# Side-chain swaps in a minibinder for a Urinicoccus lipase

The target is a GDSL-like lipase/acylhydrolase from Urinicoccus.

Target sequence: MIACFGDSLTYGFGLRPGDKWIDIVRNGGYDINNYGVNGAKIRDIMARIQEGPLPTNVFVMGGTNDFDSGGSVESLVKAYLEIDSYLTSQGVRASFGIPTPTNPAIAEYQNLSNKLSFFHDELLLTFPRNQLIDFFHAFTPYDSNLFFDEIHPNKKGSRKMAEVFLKEWSF

Starting binder: MDEELEEIIEMAEMLAEAVEELIRRIRSGKNLDVAENFAKQIPRYARGLHEKIVRFIRRISDDDDDDD

A model of the two together, with the target as the first chain:
């Protein structure tokens, strides 16, 4: 059993049930649950994880809303480490998602795109590779055909997220 | 039905559901900072829908002109 925590990128904002990437993974025969919350920052995600009980496998992805609101990459890496330490103390195996990119060609999103790129690089330096699901790299270069807007994956993007998760999930 | 038009219809329906969910969160009075972050996504999604609609209209108009 896998419990997935996160924000709109975990929730599958804008998609019908069955089209969300976690639903696609579940239909592939996995016991997987979606605890994504639209608008959640990393502290909201941590609080929800701490409400337990937890299964032996947890997936966590956050930071996009934090960065969009001025949060630093350093604070998000620290938060990922804090969550990993907590889950380890609970006997839970944690995997972390590296969020999908935003459109770097749009001036409004350049700061967010840069922070996501730095976050990607820092996470690769911080965690063992088998503890990461790298959506950022998988969606680089940015392809607007995979997104509804500058941020949120559409049906095609959601299918690709499911494929990446299945390929990279090691537990 | 045209696949692109079906996607537009689905986006319009999901936009309406997103607004309804946001209103429910506002009425609850709980976690309003999370609700505010979610609210930022509504105009972004709506802009995406608008652009897709305009692109669809231009496509079917160009096809008609090309058939002249």
């Amino acid at each position: 059993m896998i419990a997935c925590f996160g924000d709109s990128l975990t929730y599958g904002f804008g998609l019908r049930p069955g089209d969300k990437w976690i639903d696609i993974v579940r239909n592939g025969g996995y016991d997987i649950n979606n605890y994504g919350v639209n608008g959640a920052k990393i502290r909201d995600i941590m609080a929800r994880i701490q409400e337990g009980p937890l299964p032996t496998n947890v997936f966590v992805m956050g930071g996009t809303n934090d960065f969009d609101s001025g949060g630093s990459v350093e604070s998000l890496v620290k938060a990922y480490l804090e969550i990993d330490s907590y889950l380890t103390s609970q006997g839970v195996r944690a995997s972390f998602g590296i969020p999908t990119p935003t459109n770097p060609a749009i001036a409004e999103y350049q700061n967010l795109s840069n922070k996501l790129s730095f976050f990607h690089d820092e996470l690769l330096l911080t965690f063992p590779r088998n503890q990461l699901i790298d959506f950022f790299h998988a969606f680089t270069p940015y392809d607007s055909n995979l997104f509804f807007d500058e941020i949120h994956p559409n049906k095609k993007g959601s299918r690709k997220m499911a494929e990446v998760f299945l390929k990279e999930w090691s537990f | 039905m045209d696949e692109e038009l079906e996607e537009i219809i689905e986006m319009a329906e999901m936009l309406a559901e997103a607004v309804e969910e946001l209103i429910r969160r506002i009425r609850s009075g709980k976690n309003l900072d999370v609700a505010e972050n979610f609210a930022k996504q509504i105009p972004r999604y709506a802009r995406g829908l608008h652009e897709k609609i305009v692109r669809f209209i231009r496509r079917i108009s160009d096809d008609d002109d090309d058939d002249d």

All structures and binding outcomes here are computed predictions, and none comes from an experiment.

## The aromatic patch and its charged rim

What does Arg44→Ala do on the binder's second helix, where the arginine forms a salt bridge with target Asp68, hydrogen-bonds to Tyr109 and rests against Ile151?

Result: The calculation disfavors this candidate, so the starting design remains the current lead. Alanine touches only target Asp149. Binder Arg47 gains a salt bridge to target Glu150, but that apparently cannot replace the arginine's lost contacts.

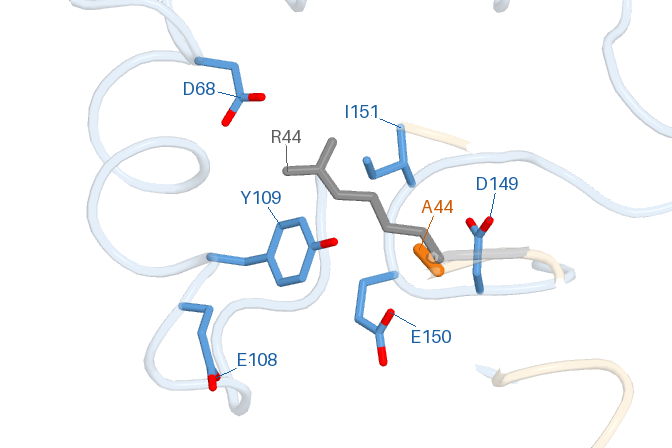
Arg44→Ala near target Asp68, Tyr109 and Asp149, with the old side chain gray, the new one orange and target residues blue. Each close-up shows one of several predicted models, with close polar atoms joined by dashes; the description keeps to bonds found in a majority of the models.

Can Arg44→Tyr stand in for the same arginine, with its links to target Asp68, Tyr109 and Ile151?

Result: It is strongly disfavored. The ring lies against target Tyr109 and Asp149, but the salt bridge and hydrogen bond are gone. The site seems to need charge and reach more than bulk.

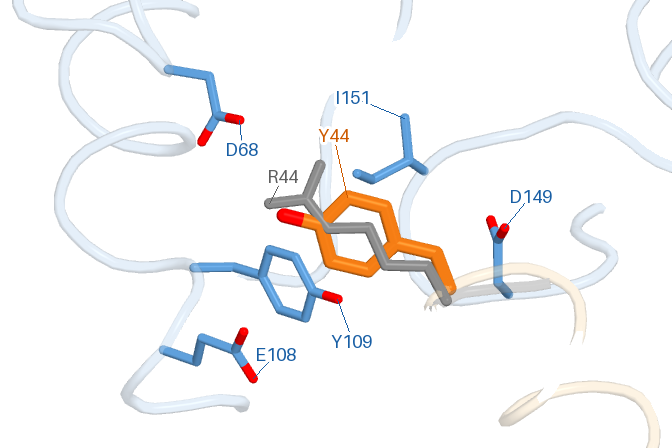
Arg44→Tyr with target Asp68, Tyr109 and Asp149.

What about Phe38→Leu, replacing a second-helix ring that sits against target Phe13 and Asn38?

Result: The swap is disfavored. Leucine only grazes those residues and Gly39, and binder Arg25 loses its hydrogen bond to the target backbone. A branched side chain probably covers this surface less well than a flat ring.

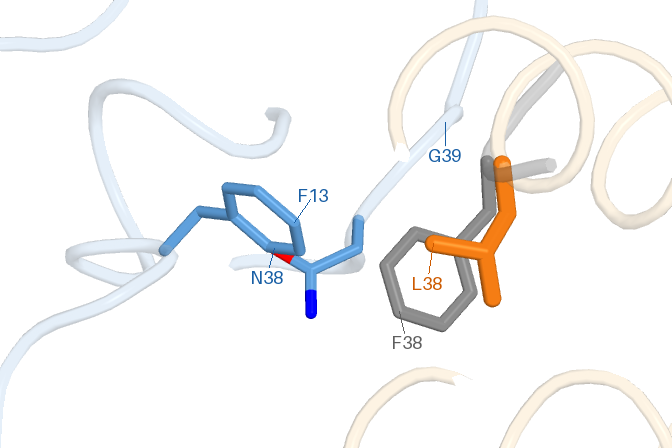
Phe38→Leu with target Phe13, Asn38 and Gly39.

How does Tyr45→Ala fare, given that this second-helix tyrosine contacts target Phe13, Gly14 and Phe148 and hydrogen-bonds to the Gly14 backbone?

Result: The calculation goes against it. Alanine reaches only target Phe13, likely leaving much of the aromatic patch uncovered.

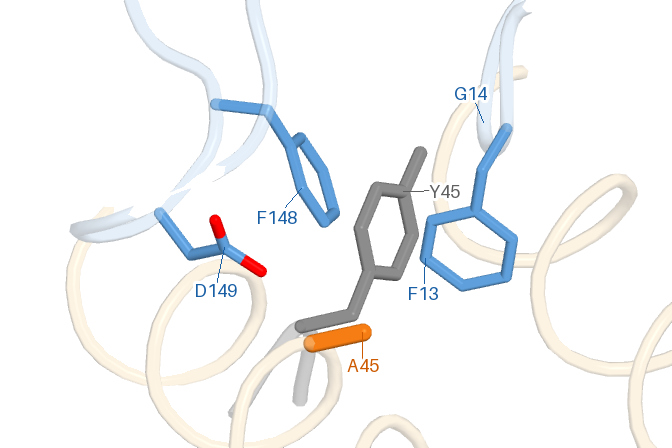
Tyr45→Ala with target Phe13, Gly14 and Phe148.

## The loops around target Arg16 and Asn38

Does Glu13→Gln matter on the first helix, where the glutamate pairs with target Arg16?

Result: It is neither favored nor disfavored, and the current lead stays. Glutamine hydrogen-bonds to the same arginine, suggesting that the charge is dispensable.

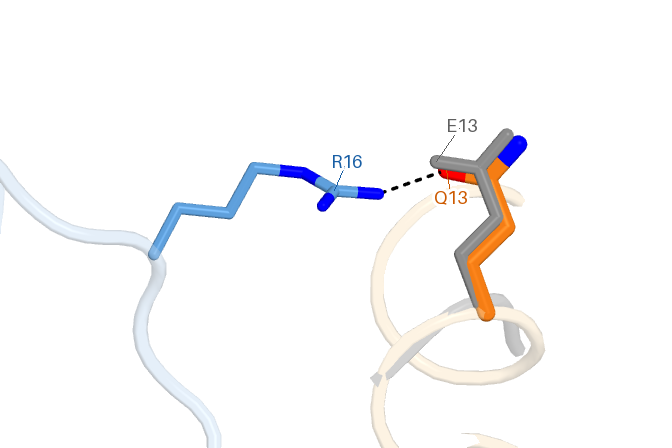
Glu13→Gln beside target Arg16.

What happens with Phe38→His, which changes the ring lying against target Phe13 and Asn38?

Result: This candidate is disfavored. Histidine keeps target Asn38 but loses Phe13, perhaps because its ring is smaller and more polar. Elsewhere, binder Arg25 loses its hydrogen bond while Glu21 gains one to target Tyr11.

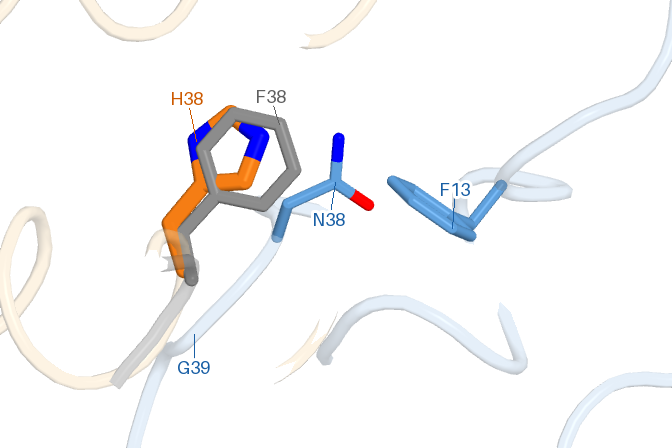
Phe38→His with target Phe13, Asn38 and Gly39.

What follows from Arg25→His on the first helix, where the arginine hydrogen-bonds to the backbone of target Asn38?

Result: The calculation favors it, and it becomes the current lead. Histidine makes no lasting target contact, but binder Glu21 now hydrogen-bonds to target Tyr11. Removing the long arginine may let Glu21 settle there. That bond also appeared with Phe38→His, however, so it does not guarantee a gain.

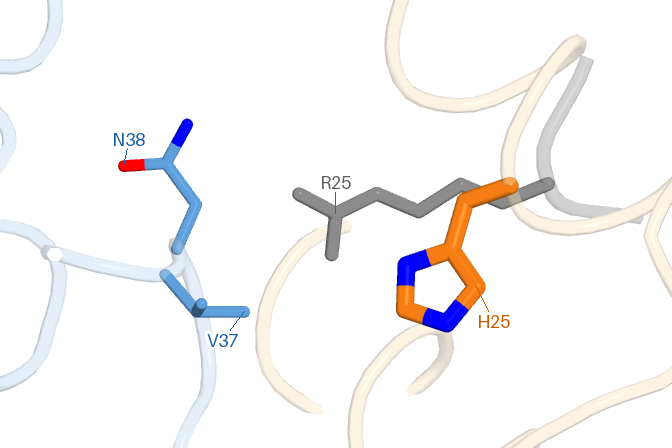
Arg25→His near target Val37 and Asn38.

With His25 carried forward, how does Val34→Lys fare at a second-helix position nestled against target Gly39, Ala40 and Asp44?

Result: It is heavily disfavored, and the binder cannot be placed reliably on the target. There are no dependable contacts to interpret, though a long, charged side chain may fit poorly so close to the target loop.

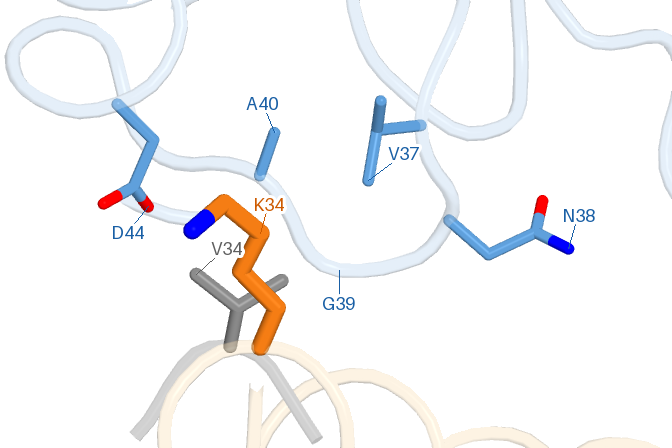
Val34→Lys with target Gly39, Ala40 and Asp44.

What does Phe38→His do in the His25 background, where phenylalanine still meets target Phe13 and Asn38?

Result: Again the calculation disfavors it. Histidine loses target Phe13 as before, and new contacts from binder Gln41 to target Ser8 and Asn38 do not appear to compensate.

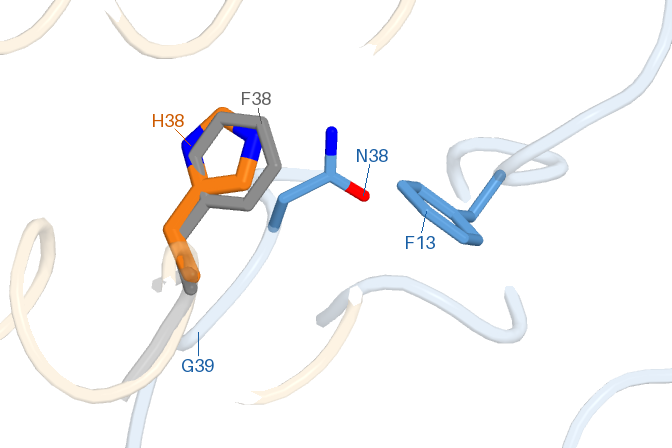
Phe38→His in the His25 design, with target Phe13 and Asn38.

## The second helix near target Asp68 and Phe148

What comes of Lys40→Ser, when the lysine only brushes target Asp68?

Result: The candidate is strongly disfavored, with no trustworthy binding position predicted. So light a contact does not explain the drop, although positive charge near this acidic part of the target may matter.

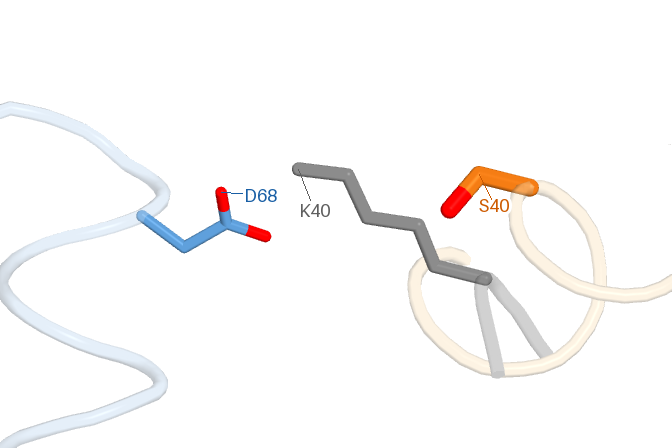
Lys40→Ser near target Asp68.

How about Tyr45→Lys, exchanging the ring that spans target Phe13, Gly14 and Phe148 and hydrogen-bonds to the Gly14 backbone?

Result: The calculation disfavors it by a wide margin. Lysine keeps target Phe13 and forms a salt bridge with Asp149, but gives up Gly14 and Phe148. Binder Glu21 also loses target Tyr11. An ion pair seems a poor trade for covering this largely nonpolar patch.

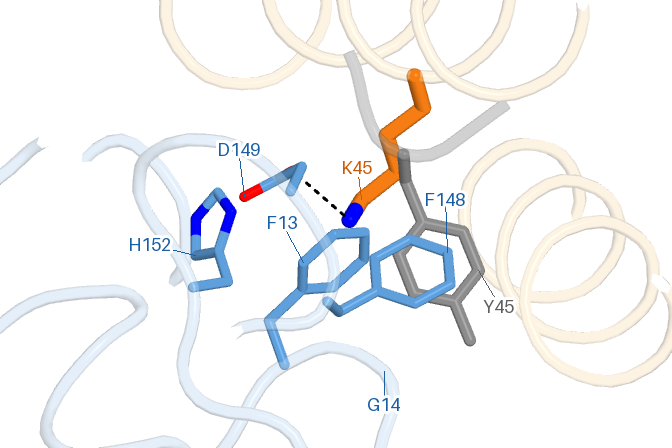
Tyr45→Lys with target Phe13, Phe148 and Asp149.

## The first helix beside target Arg16

Does Glu17→Ala make a difference, where the glutamate only skims target Arg16?

Result: The calculation is indifferent, and the current lead is kept. Alanine has no persistent target contact, so the original touch probably contributes little.

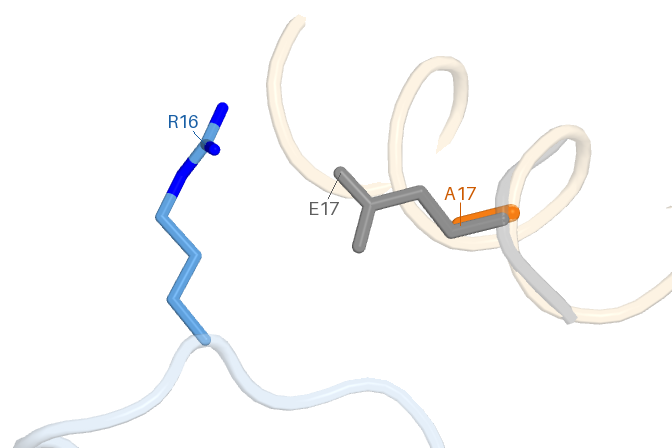
Glu17→Ala near target Arg16.

And Glu13→Val, at the position that forms a salt bridge with target Arg16?

Result: The outcome is essentially unchanged, so the swap is not kept. Valine makes no stable contact with the target. Together with the glutamine candidate, this suggests the bridge adds little, perhaps because water competes for both charges.

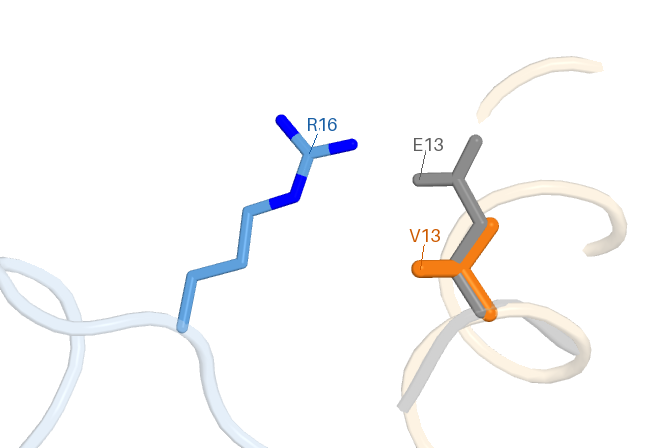
Glu13→Val beside target Arg16.

## Along the second helix

What is the effect of Tyr45→Phe, which removes the hydroxyl from a residue touching target Phe13, Gly14 and Phe148 and hydrogen-bonded to the Gly14 backbone?

Result: This candidate is favored and becomes the current lead, with His25 retained. The ring keeps its packing partners, the Gly14 hydrogen bond disappears, and the residue's own backbone hydrogen-bonds to target Asp149. Alongside alanine and lysine, this suggests that the ring is what counts and may sit more comfortably without its hydroxyl.

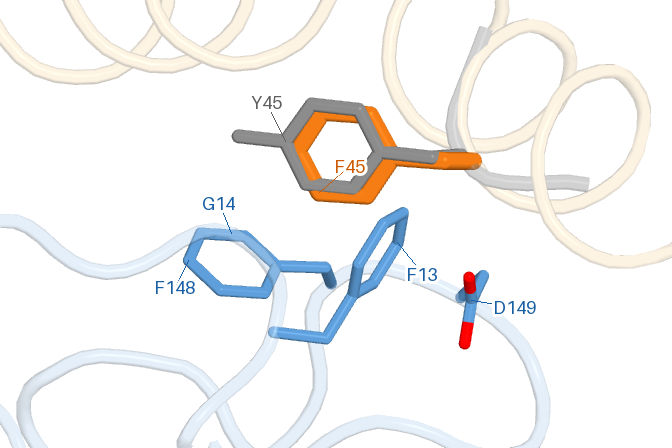
Tyr45→Phe with target Phe13, Gly14, Phe148 and Asp149.

Can Phe38→Met substitute for the ring against target Phe13 and Asn38?

Result: It is sharply disfavored. Methionine touches only target Asn38, while binder Gln41 loses target Phe13 and Glu21 loses Tyr11, despite new polar contacts from binder Lys40 and Arg44. Every replacement at position 38 weakens or loses the Phe13 contact, which likely explains their shared direction.

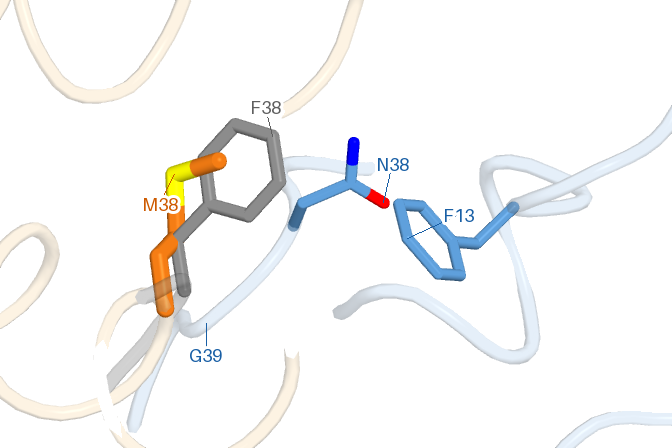
Phe38→Met with target Phe13, Asn38 and Gly39.

How does Val34→Lys fare with both His25 and Phe45 present, where valine lies against target Gly39 and Asp44?

Result: The calculation strongly disfavors it here too. Lysine touches target Ala40 and Asp44 without forming a salt bridge, and leaves Gly39. Binder Glu21 loses target Tyr11, and binder Lys40 trades its salt bridge with target Asp68 for a hydrogen bond to Ser69. The longer side chain plausibly shifts the binder's seating.

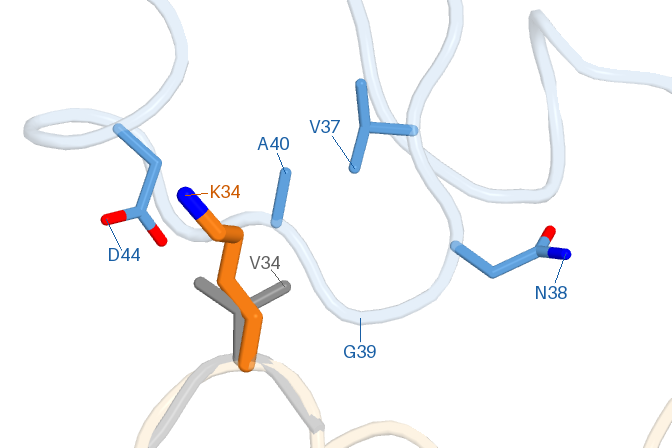
Val34→Lys in the His25/Phe45 design, with target Gly39, Ala40 and Asp44.

What does Glu51→Lys do, reversing a negative charge that sits close to target Glu150?

Result: The calculation has no clear preference, so the current lead stands. A salt bridge replaces the like-charge pairing, but the contacts do not explain why this brings no gain.

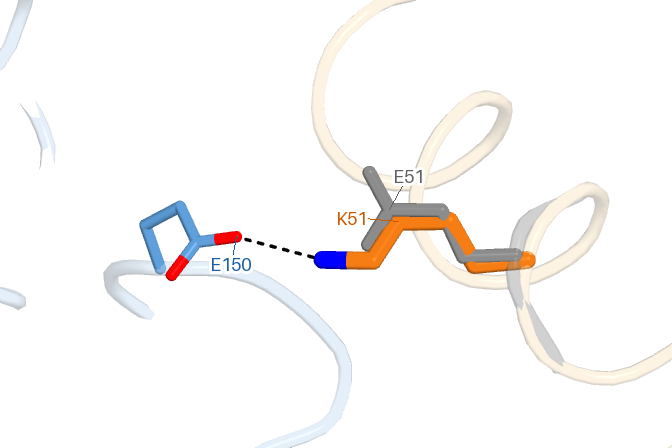
Glu51→Lys beside target Glu150.

## What the target wants from a binder

The best design carries Arg25→His/Tyr45→Phe. It is strongly favored over the starting binder, and its interface is predicted with confidence.

Final binder: MDEELEEIIEMAEMLAEAVEELIRHIRSGKNLDVAENFAKQIPRFARGLHEKIVRFIRRISDDDDDDD

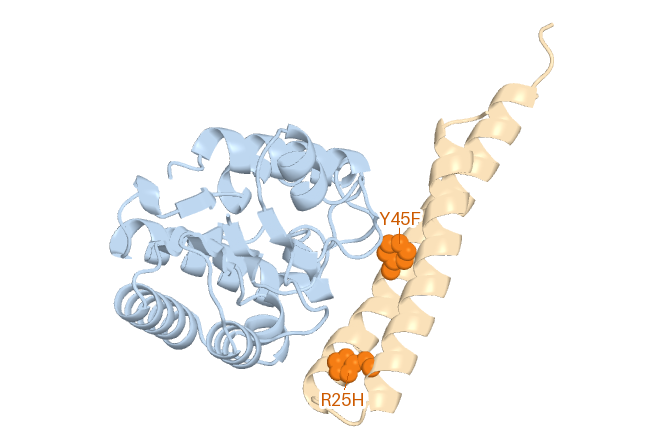
The final complex, with the target pale blue, the binder pale orange and the side chains changed from the start as orange spheres.

The predictions favor phenylalanine at binder positions 38 and 45, both against target Phe13, with the latter also covering Gly14 and Phe148. They favor compact valine at 34 beside target Gly39, arginine at 44 reaching target Asp68 and Tyr109, and lysine at 40 near Asp68. At position 25, histidine is preferred to arginine, possibly because it lets binder Glu21 reach target Tyr11.

They disfavor lysine at 34 or 45, alanine at 44 or 45, tyrosine at 44, serine at 40, and leucine, histidine or methionine at 38. Binder positions 13, 17 and 51 tolerate the swaps tried. In these models, adding a salt bridge does not by itself improve predicted binding, and it is a poor exchange for aromatic packing around target Phe13.